# Engineering a nanobody against gamma-glutamylcyclotransferase

The starting design is a nanobody set against gamma-glutamylcyclotransferase from *Candidatus* Phosphoribacter hodrii, or possibly one domain of that enzyme. All structures and binding outcomes here are predicted, not measured. Numbering is sequential along each chain, with no antibody scheme.

Target: MDPSDLMLAYGTLRAGVPPYEEFDLPARETVRAGVRVPGWLFDLGAYPAARLDLAALRGERPVTATFVADVVRFGLDRPVDEALATFDEYEEVDPDSSPNIYRRLLIPLAGLGGLTDDSVGVGADLAGRWAWIYEWVGSIEDLPEVPSGDWLAR

Starting nanobody: QVQLAESGGGLVQAGGSLRLSCAASGREASRLTMGWFRQAPGKERDFVAGITRSGEYSYYADSVKGRFTITRDNYKNTLYLQMDSLKPEDTAVYYCKGFYFDREKLEREYVWGQGTLVTVSS

Backbone model:
Amino acid sequence: MDPSDLMLAYGTLRAGVPPYEEFDLPARETVRAGVRVPGWLFDLGAYPAARLDLAALRGERPVTATFVADVVRFGLDRPVDEALATFDEYEEVDPDSSPNIYRRLLIPLAGLGGLTDDSVGVGADLAGRWAWIYEWVGSIEDLPEVPSGDWLAR
Amino acid sequence: QVQLAESGGGLVQAGGSLRLSCAASGREASRLTMGWFRQAPGKERDFVAGITRSGEYSYYADSVKGRFTITRDNYKNTLYLQMDSLKPEDTAVYYCKGFYFDREKLEREYVWGQGTLVTVSS
């Protein structure tokens, strides 16, 4: 099974956004902007922290909060596995060791299409796809929330 | 191509304090994600504390929260562990761990220090 070449990027991994530190990030292109993801977005200062509402994603409770992510495709300038490892380095994720302060999850894009009361979805070309996302698993206790849920509109 | 060297271990009375250091050297030293682990006699190596490269965010094993503080000095490429309110069960060899992505090998590399012994007497 080949790893997905798609990511839900909500902060400095969005295409066209500079990294929060000097870093040779893999090339990315936006394939769908402005997708709403169940959860909350917090302000760490230099970059955001997203916390997923997994229960809402699984349909176990109503969606009450969302944040904005772009679906970006990578694997353009280097192989997908190398790109993913480089994103992991940037996000300080060690997939073989625990705990981390971010974790990397793979979530279905189809689950996002029914989150609002409109026709906004990821489109038929993406509906069967899965995308990576970096979820903050550190404390949110004293972090200000980004009220719009959109890092670029804060 | 990174080396880690721990120091600061020793014998201390229960309730006392100790500060461990881990100096990182080599080409990749400034890029490391770093943390502390420990291994008590006859036990597996356990996570103690981690910190982001910026030094701004830290996290801890439940057994040490509120007693231990991890910091890093990015000018010196040195990781610290301040250990307060020490207990006999904190007795272990403490290891510094780092990881980075090796661009030449195209794989993640893990680096461990040699360890420094902390003994807490009752």
């Amino acid at each position: 099974m080949d790893p997905s070449d798609l990511m839900l990027a909500y902060g400095t991994l969005r295409a066209g956004v500079p990294p929060y530190e000097e870093f040779d990030l893999p090339a990315r292109e936006t394939v769908r902007a402005g997708v709403r993801v169940p959860g909350w977005l917090f302000d760490l200062g230099a970059y955001p922290a997203a916390r997923l509402d997994l229960a809402a994603l699984r349909g176990e409770r109503p969606v009450t909060a969302t944040f904005v992510a772009d679906v970006v495709r990578f694997g353009l300038d280097r192989p997908v596995d190398e790109a993913l490892a480089t994103f992991d380095e940037y996000e300080e994720v060690d997939p073989d060791s625990s705990p981390n302060i971010y974790r990397r999850l793979l979530i279905p894009l189809a689950g996002l299409g029914g989150l609002t009361d409109d026709s906004v979805g990821v489109g038929a070309d993406l509906a069967g796809r899965w995308a990576w996302i970096y979820e903050w698993v550190g404390s949110i206790e004293d972090l200000p929330e980004v009220p719009s849920g959109d890092w670029l509109a804060r | 191509q990174v080396q880690l060297a721990e120091s600061g271990g020793g014998l201390v009375q229960a309730g006392g304090s100790l500060r461990l250091s881990c100096a990182a050297s080599g080409r990749e030293a400034s890029r490391l994600t770093m943390g502390w682990f420990r291994q008590a006699p006859g036990k597996e190596r356990d996570f103690v504390a981690g910190i982001t490269r910026s030094g701004e965010y830290s996290y801890y094993a439940d057994s040490v929260k509120g007693r231990f503080t991890i910091t890093r000095d990015n000018y010196k490429n040195t990781l610290y562990l301040q250990m307060d309110s020490l207990k006999p069960e904190d007795t272990a060899v403490y290891y510094c761990k780092g990881f980075y992505f090796d661009r030449e090998k195209l794989e993640r590399e893990y680096v461990w220090g040699q360890g420094t012994l902390v003994t807490v007497s009752s």

The nanobody's CDR3 lies along an acidic target helix, from Glu82 to Tyr90, and the loop that follows. CDR1 meets the target's Glu89 and Glu92, while CDR2 reaches Glu21 and a nonpolar patch around Leu44, Ile101 and Trp136. Each step mutates the nanobody and is compared with the baseline, the best design so far.

## Step 1. F101L

F101L leaves the modelled interface essentially unchanged in quality. In CDR3, Phe101 packs against the target's Glu82, Ala85 and Glu89, whereas leucine trades Glu82 for Thr86. The helix apparently accepts either nonpolar shape, and the baseline stands.

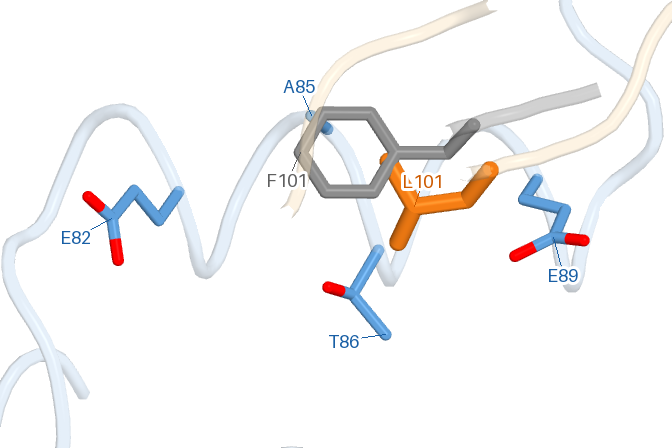
F101L beside target Glu82, Ala85, Thr86 and Glu89, with the old side chain gray, the new one orange and target residues blue. Only one of the repeated predictions is pictured each time, with dashes for its possible hydrogen bonds; the text follows the consensus of the predictions, so the two can differ.

## Step 2. T33R, T52S, Y57F, L106Y

With T33R, T52S, Y57F and L106Y, the modelled interface deteriorates sharply, and no reliable pose emerges. In the baseline, Thr33 hydrogen-bonds to target Glu92, Thr52 touches Ile101, Tyr57 hydrogen-bonds to the Leu44 backbone, and Leu106 rests on Glu82. Phenylalanine lacks the hydroxyl of Tyr57, but no single cause can be assigned.

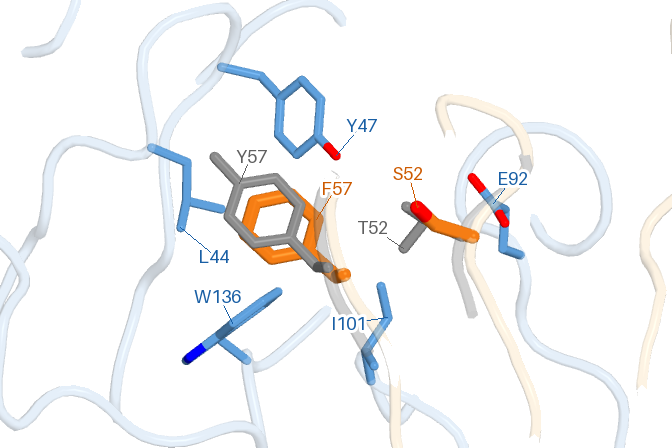
Y57F and T52S near target Leu44, Ile101 and Trp136.

## Step 3. Y57T

Y57T is expected to reduce affinity greatly. Besides its hydrogen bond, Tyr57 in CDR2 packs on the target's Leu44 and Trp136. Threonine gives no dependable pose, probably because it is too short to cover this patch.

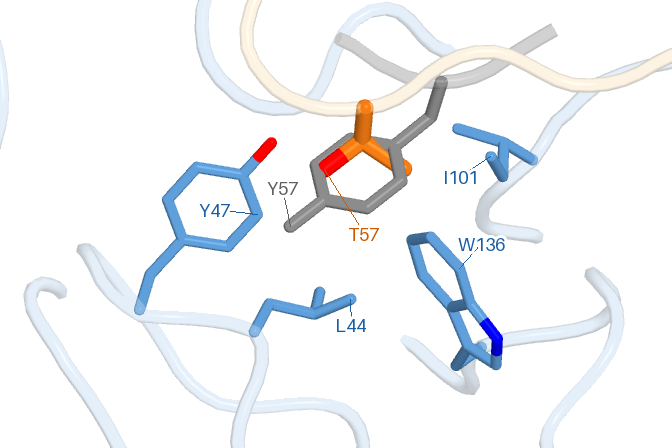
Y57T with target Leu44, Tyr47, Ile101 and Trp136.

## Step 4. R31K, Y59N, Y100R, R103A

Combining R31K, Y59N, Y100R and R103A makes the modelled interface deteriorate severely, leaving placement uncertain. Arg31 and Arg103 both form salt bridges with target Glu89, which Tyr100 only grazes, and Tyr59 covers Pro99, Asn100 and Ile101. Lost charge pairing or lost aromatic packing could be responsible.

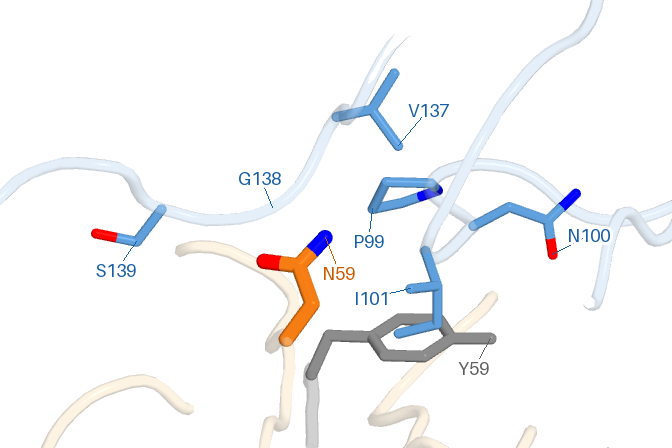
Y59N beside target Pro99, Asn100 and Ile101.

## Step 5. T33I, Y57V, Y100N, L106H

A large reduction in affinity is expected from T33I, Y57V, Y100N and L106H. No convincing complex forms. Isoleucine cannot supply Thr33's hydrogen bond to target Glu92, and valine shortens position 57 as in step 3, though neither effect is isolated.

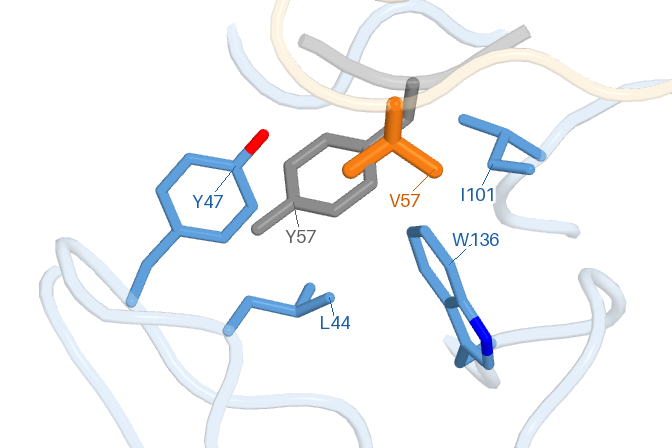
Y57V facing target Leu44 and Trp136.

## Step 6. Y59R, F99W

Under Y59R and F99W, the modelled interface deteriorates markedly and the pose is unresolved. Both original rings lie on the target loop, Tyr59 over Pro99 to Ile101 and Phe99 over Glu92 to Asp94. Arginine may pack poorly, or tryptophan may be too bulky.

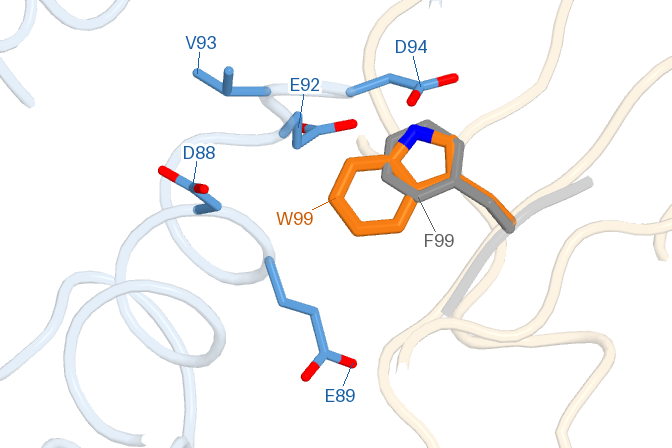
F99W near target Glu92, Val93 and Asp94.

## Step 7. R31Y, R103E

R31Y with R103E is expected to reduce affinity steeply, and yields no trustworthy pose. The pair removes the arginine salt bridges to target Glu89 and introduces a negative charge, which the acidic helix plausibly repels.

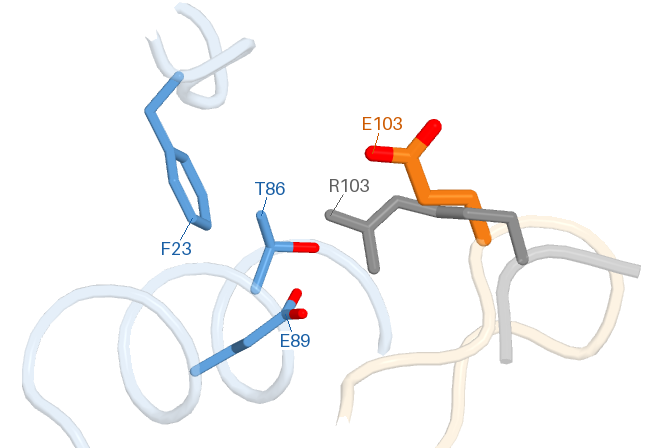
R103E overlaid on the baseline pose, with target Phe23, Thr86 and Glu89.

## Step 8. R53F

The modelled interface deteriorates drastically with R53F. Arg53 in CDR2 forms salt bridges with the target's Glu21 and Glu92 and hydrogen-bonds to the backbone of Glu89 and Tyr90. A phenyl ring offers neither charge nor hydrogen-bond donors, which likely explains why no clear pose survives.

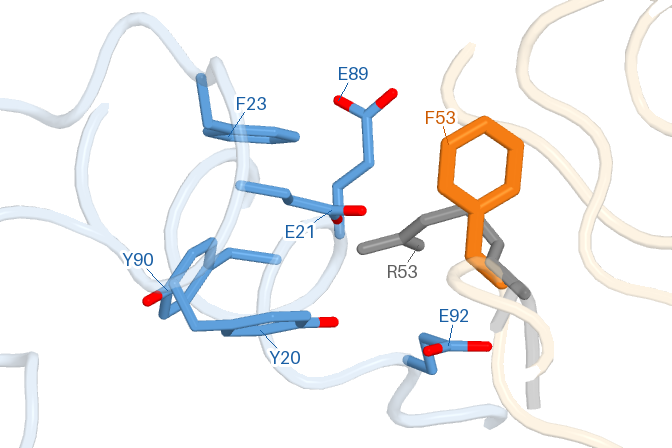
R53F among target Glu21, Glu89, Tyr90 and Glu92.

## Step 9. T33K, R103H

T33K and R103H together are expected to enhance affinity. Lys33 in CDR1 packs against target Glu92, where threonine made a hydrogen bond. His103 in CDR3 exchanges the Glu89 salt bridge for a hydrogen bond and also packs on Thr86. Closer packing may outweigh the lost bridge, even with the nanobody's Arg108 now near the like-charged target Arg104. Both mutations enter the baseline.

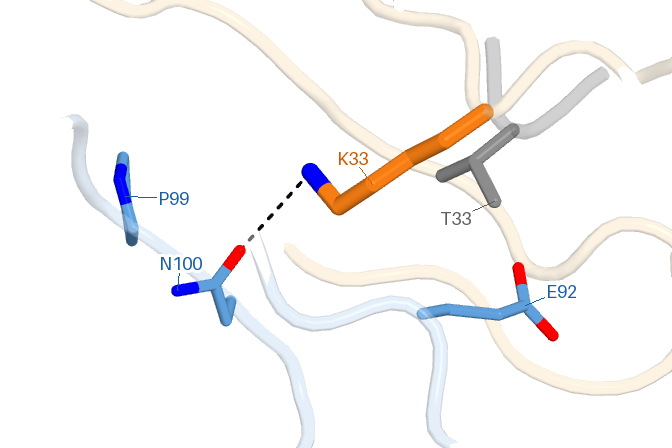
T33K with target Glu92, Pro99 and Asn100.

## Step 10. R31L, Y110H

R31L plus Y110H causes the modelled interface to deteriorate badly, with no settled pose. Leucine cannot maintain Arg31's salt bridge to target Glu89, and histidine may not reproduce Tyr110's packing and hydrogen bond at Asp94. Either could matter.

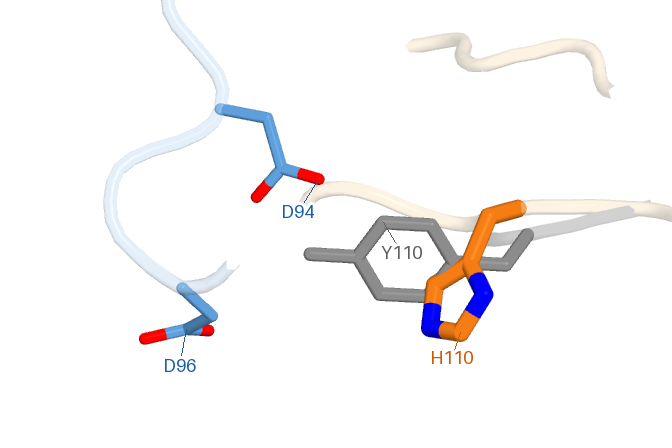
Y110H overlaid on the baseline pose, beside target Asp94 and Asp96.

## Step 11. Y57W, F101Y, L106R, Y110N

With Y57W, F101Y, L106R and Y110N, the modelled interface improves. Trp57 gives up the backbone hydrogen bond but extends its packing from target Leu44 and Trp136 to Leu143. Arg106 adds a salt bridge to Glu82, Tyr101 keeps the contacts with Ala85 and Glu89, and Asn110 hardly reaches Asp94. The broader ring and new charge pair are plausible contributors, although credit belongs to the set, which is carried forward.

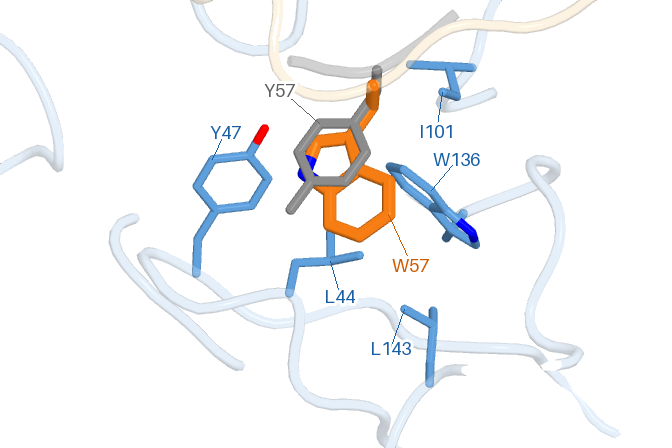
Y57W with target Leu44, Trp136 and Leu143.

## Step 12. K33I

K33I is expected to reduce affinity substantially. In this baseline, Lys33 packs on target Glu92 and hydrogen-bonds to Asn100. Isoleucine packs on Glu89 and Glu92 but loses that bond. Elsewhere, the nanobody's Tyr59 leaves Pro99 as its Phe99 gains Val93. Position 33 seems to need a polar group in these polar surroundings.

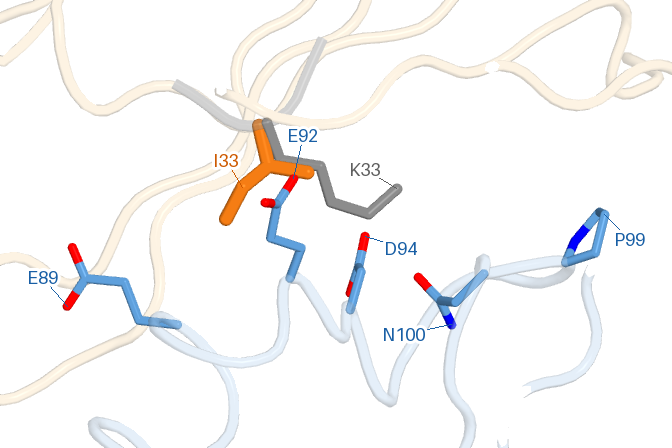
K33I near target Glu89, Glu92 and Asn100.

## Step 13. T52S, W57F, Y101F, N110S

After T52S, W57F, Y101F and N110S, the modelled interface deteriorates heavily and the pose becomes unreliable. Every side chain shrinks. Phe101 served in earlier baselines and Asn110 contributes little contact, so reduced packing by positions 52 and 57 on the target's nonpolar patch is a reasonable but unproven explanation.

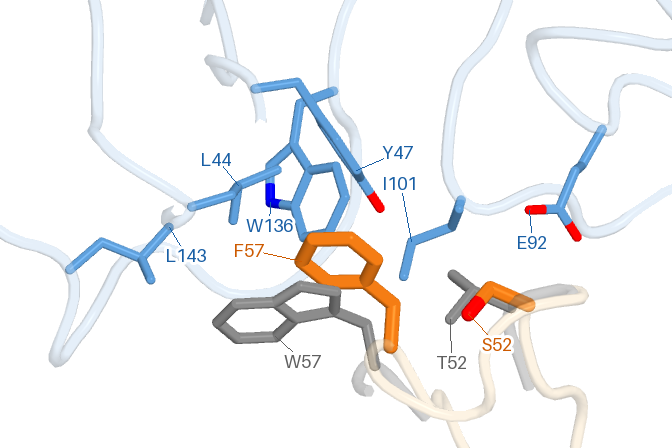
W57F and T52S overlaid on the baseline pose, with target Leu44, Ile101, Trp136 and Leu143.

## Step 14. R31D, W57L, R106Y, R108K

The set R31D, W57L, R106Y and R108K is expected to reduce affinity by a wide margin. No credible pose remains. The replaced arginines pair with target Glu89, Glu82 and Asp88, respectively, and only position 108 stays positive. Leucine also offers less surface than Trp57, so several losses may combine.

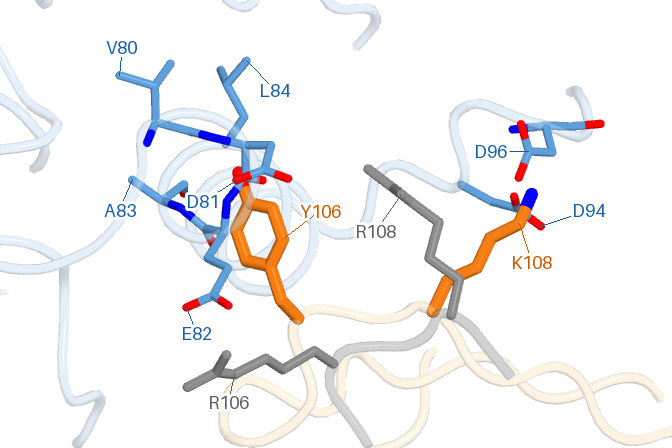
R108K and R106Y overlaid on the baseline pose, with target Glu82, Asp94 and Asp96.

## Step 15. N110R

The modelled interface improves with N110R. Where asparagine only brushes target Asp94, the longer, positive arginine forms salt bridges with Asp94 and Asp96. The nanobody's Phe99 also gains packing on Val93. This isolated mutation suggests that the acidic loop rewards a positive partner, and it joins the baseline.

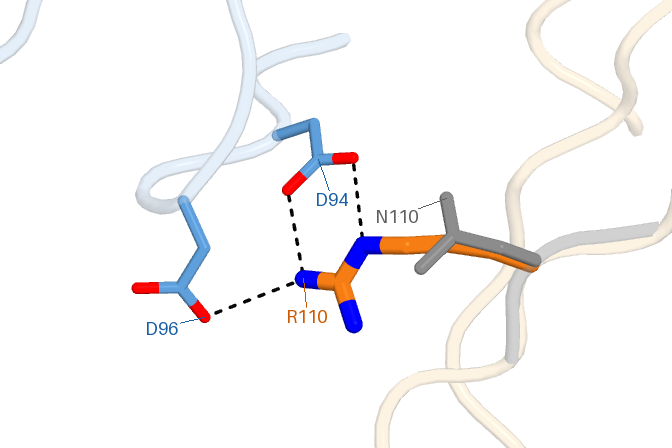
N110R beside target Asp94 and Asp96.

## Step 16. K97L, H103T

From K97L and H103T, a pronounced reduction in affinity is expected. In CDR3, Lys97 pairs with target Asp94 and hydrogen-bonds to Ser97, while His103 engages Thr86 and Glu89. Neither replacement holds a consistent contact, and Arg110 loses its bridge to Asp96. Attachment to both loop and helix appears to suffer.

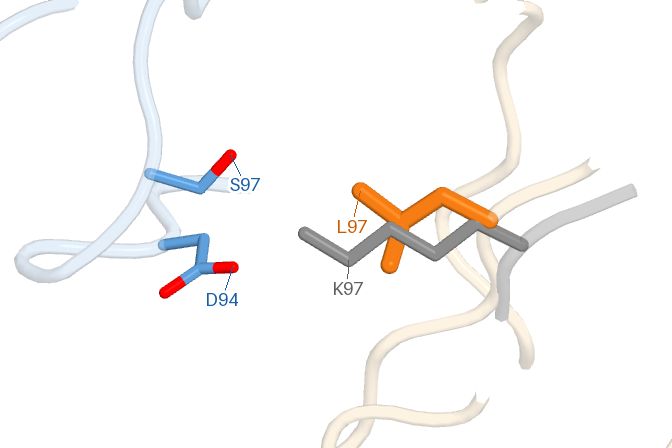
K97L with target Asp94 and Ser97.

## Step 17. K33Y, T52F, R53Y, W57Y

K33Y, T52F, R53Y and W57Y make the modelled interface deteriorate profoundly, leaving no well-defined pose. Rings replace Lys33, which hydrogen-bonds to target Asn100 and the Pro99 backbone, and Thr52, which touches Ile101, while position 57 loses its larger ring. Removing Arg53 may suffice, as step 8 suggests.

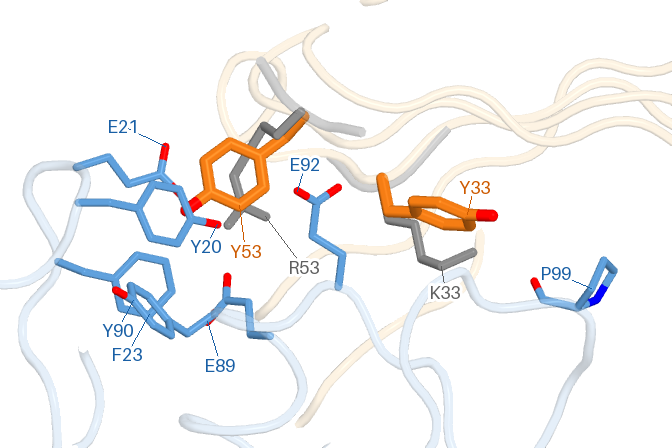
K33Y and R53Y overlaid on the baseline pose, with target Glu21, Glu89, Glu92 and Pro99.

## What the target wants from a binder

The best design is the baseline from step 15, carrying T33K, Y57W, F101Y, R103H, L106R and Y110R. Its modelled interface is confidently predicted and greatly improved over the start.

Final nanobody: QVQLAESGGGLVQAGGSLRLSCAASGREASRLKMGWFRQAPGKERDFVAGITRSGEWSYYADSVKGRFTITRDNYKNTLYLQMDSLKPEDTAVYYCKGFYYDHEKRERERVWGQGTLVTVSS

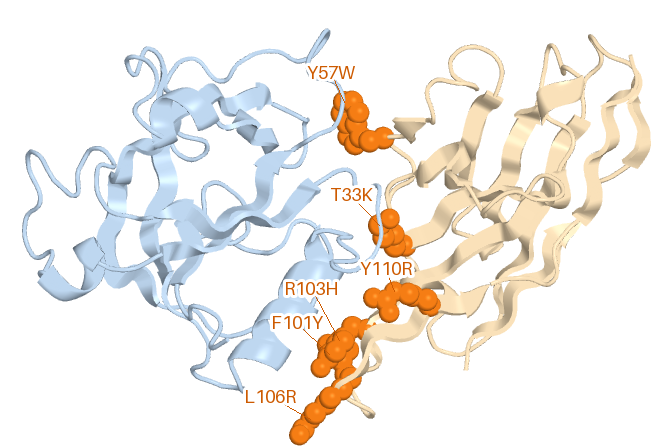
The final complex, with the target pale blue, the nanobody pale orange and side chains differing from the start as orange spheres.

The predictions favor long, positive side chains facing the target's carboxylates. Single mutations support the nanobody's Arg53, at Glu21 and the end of the helix, and Arg110, at Asp94 and Asp96. Arg31, Lys97, Arg106 and Arg108 pair with Glu89, Asp94, Glu82 and Asp88, respectively, though none is tested alone. Lys33 supplies hydrogen bonds to the target loop, and His103 suits Thr86 and Glu89.

They also favor a large aromatic, tryptophan or tyrosine, at position 57 over the target's Leu44 and Trp136. The nanobody's Phe47, Thr52, Tyr59 and Phe99 pack along the loop, while position 101 accepts leucine, phenylalanine or tyrosine against the helix.

The changes to avoid, on these predictions, are a small residue at 57, a nonpolar residue at 33 or 53 and, less certainly, negative charge opposite Glu89.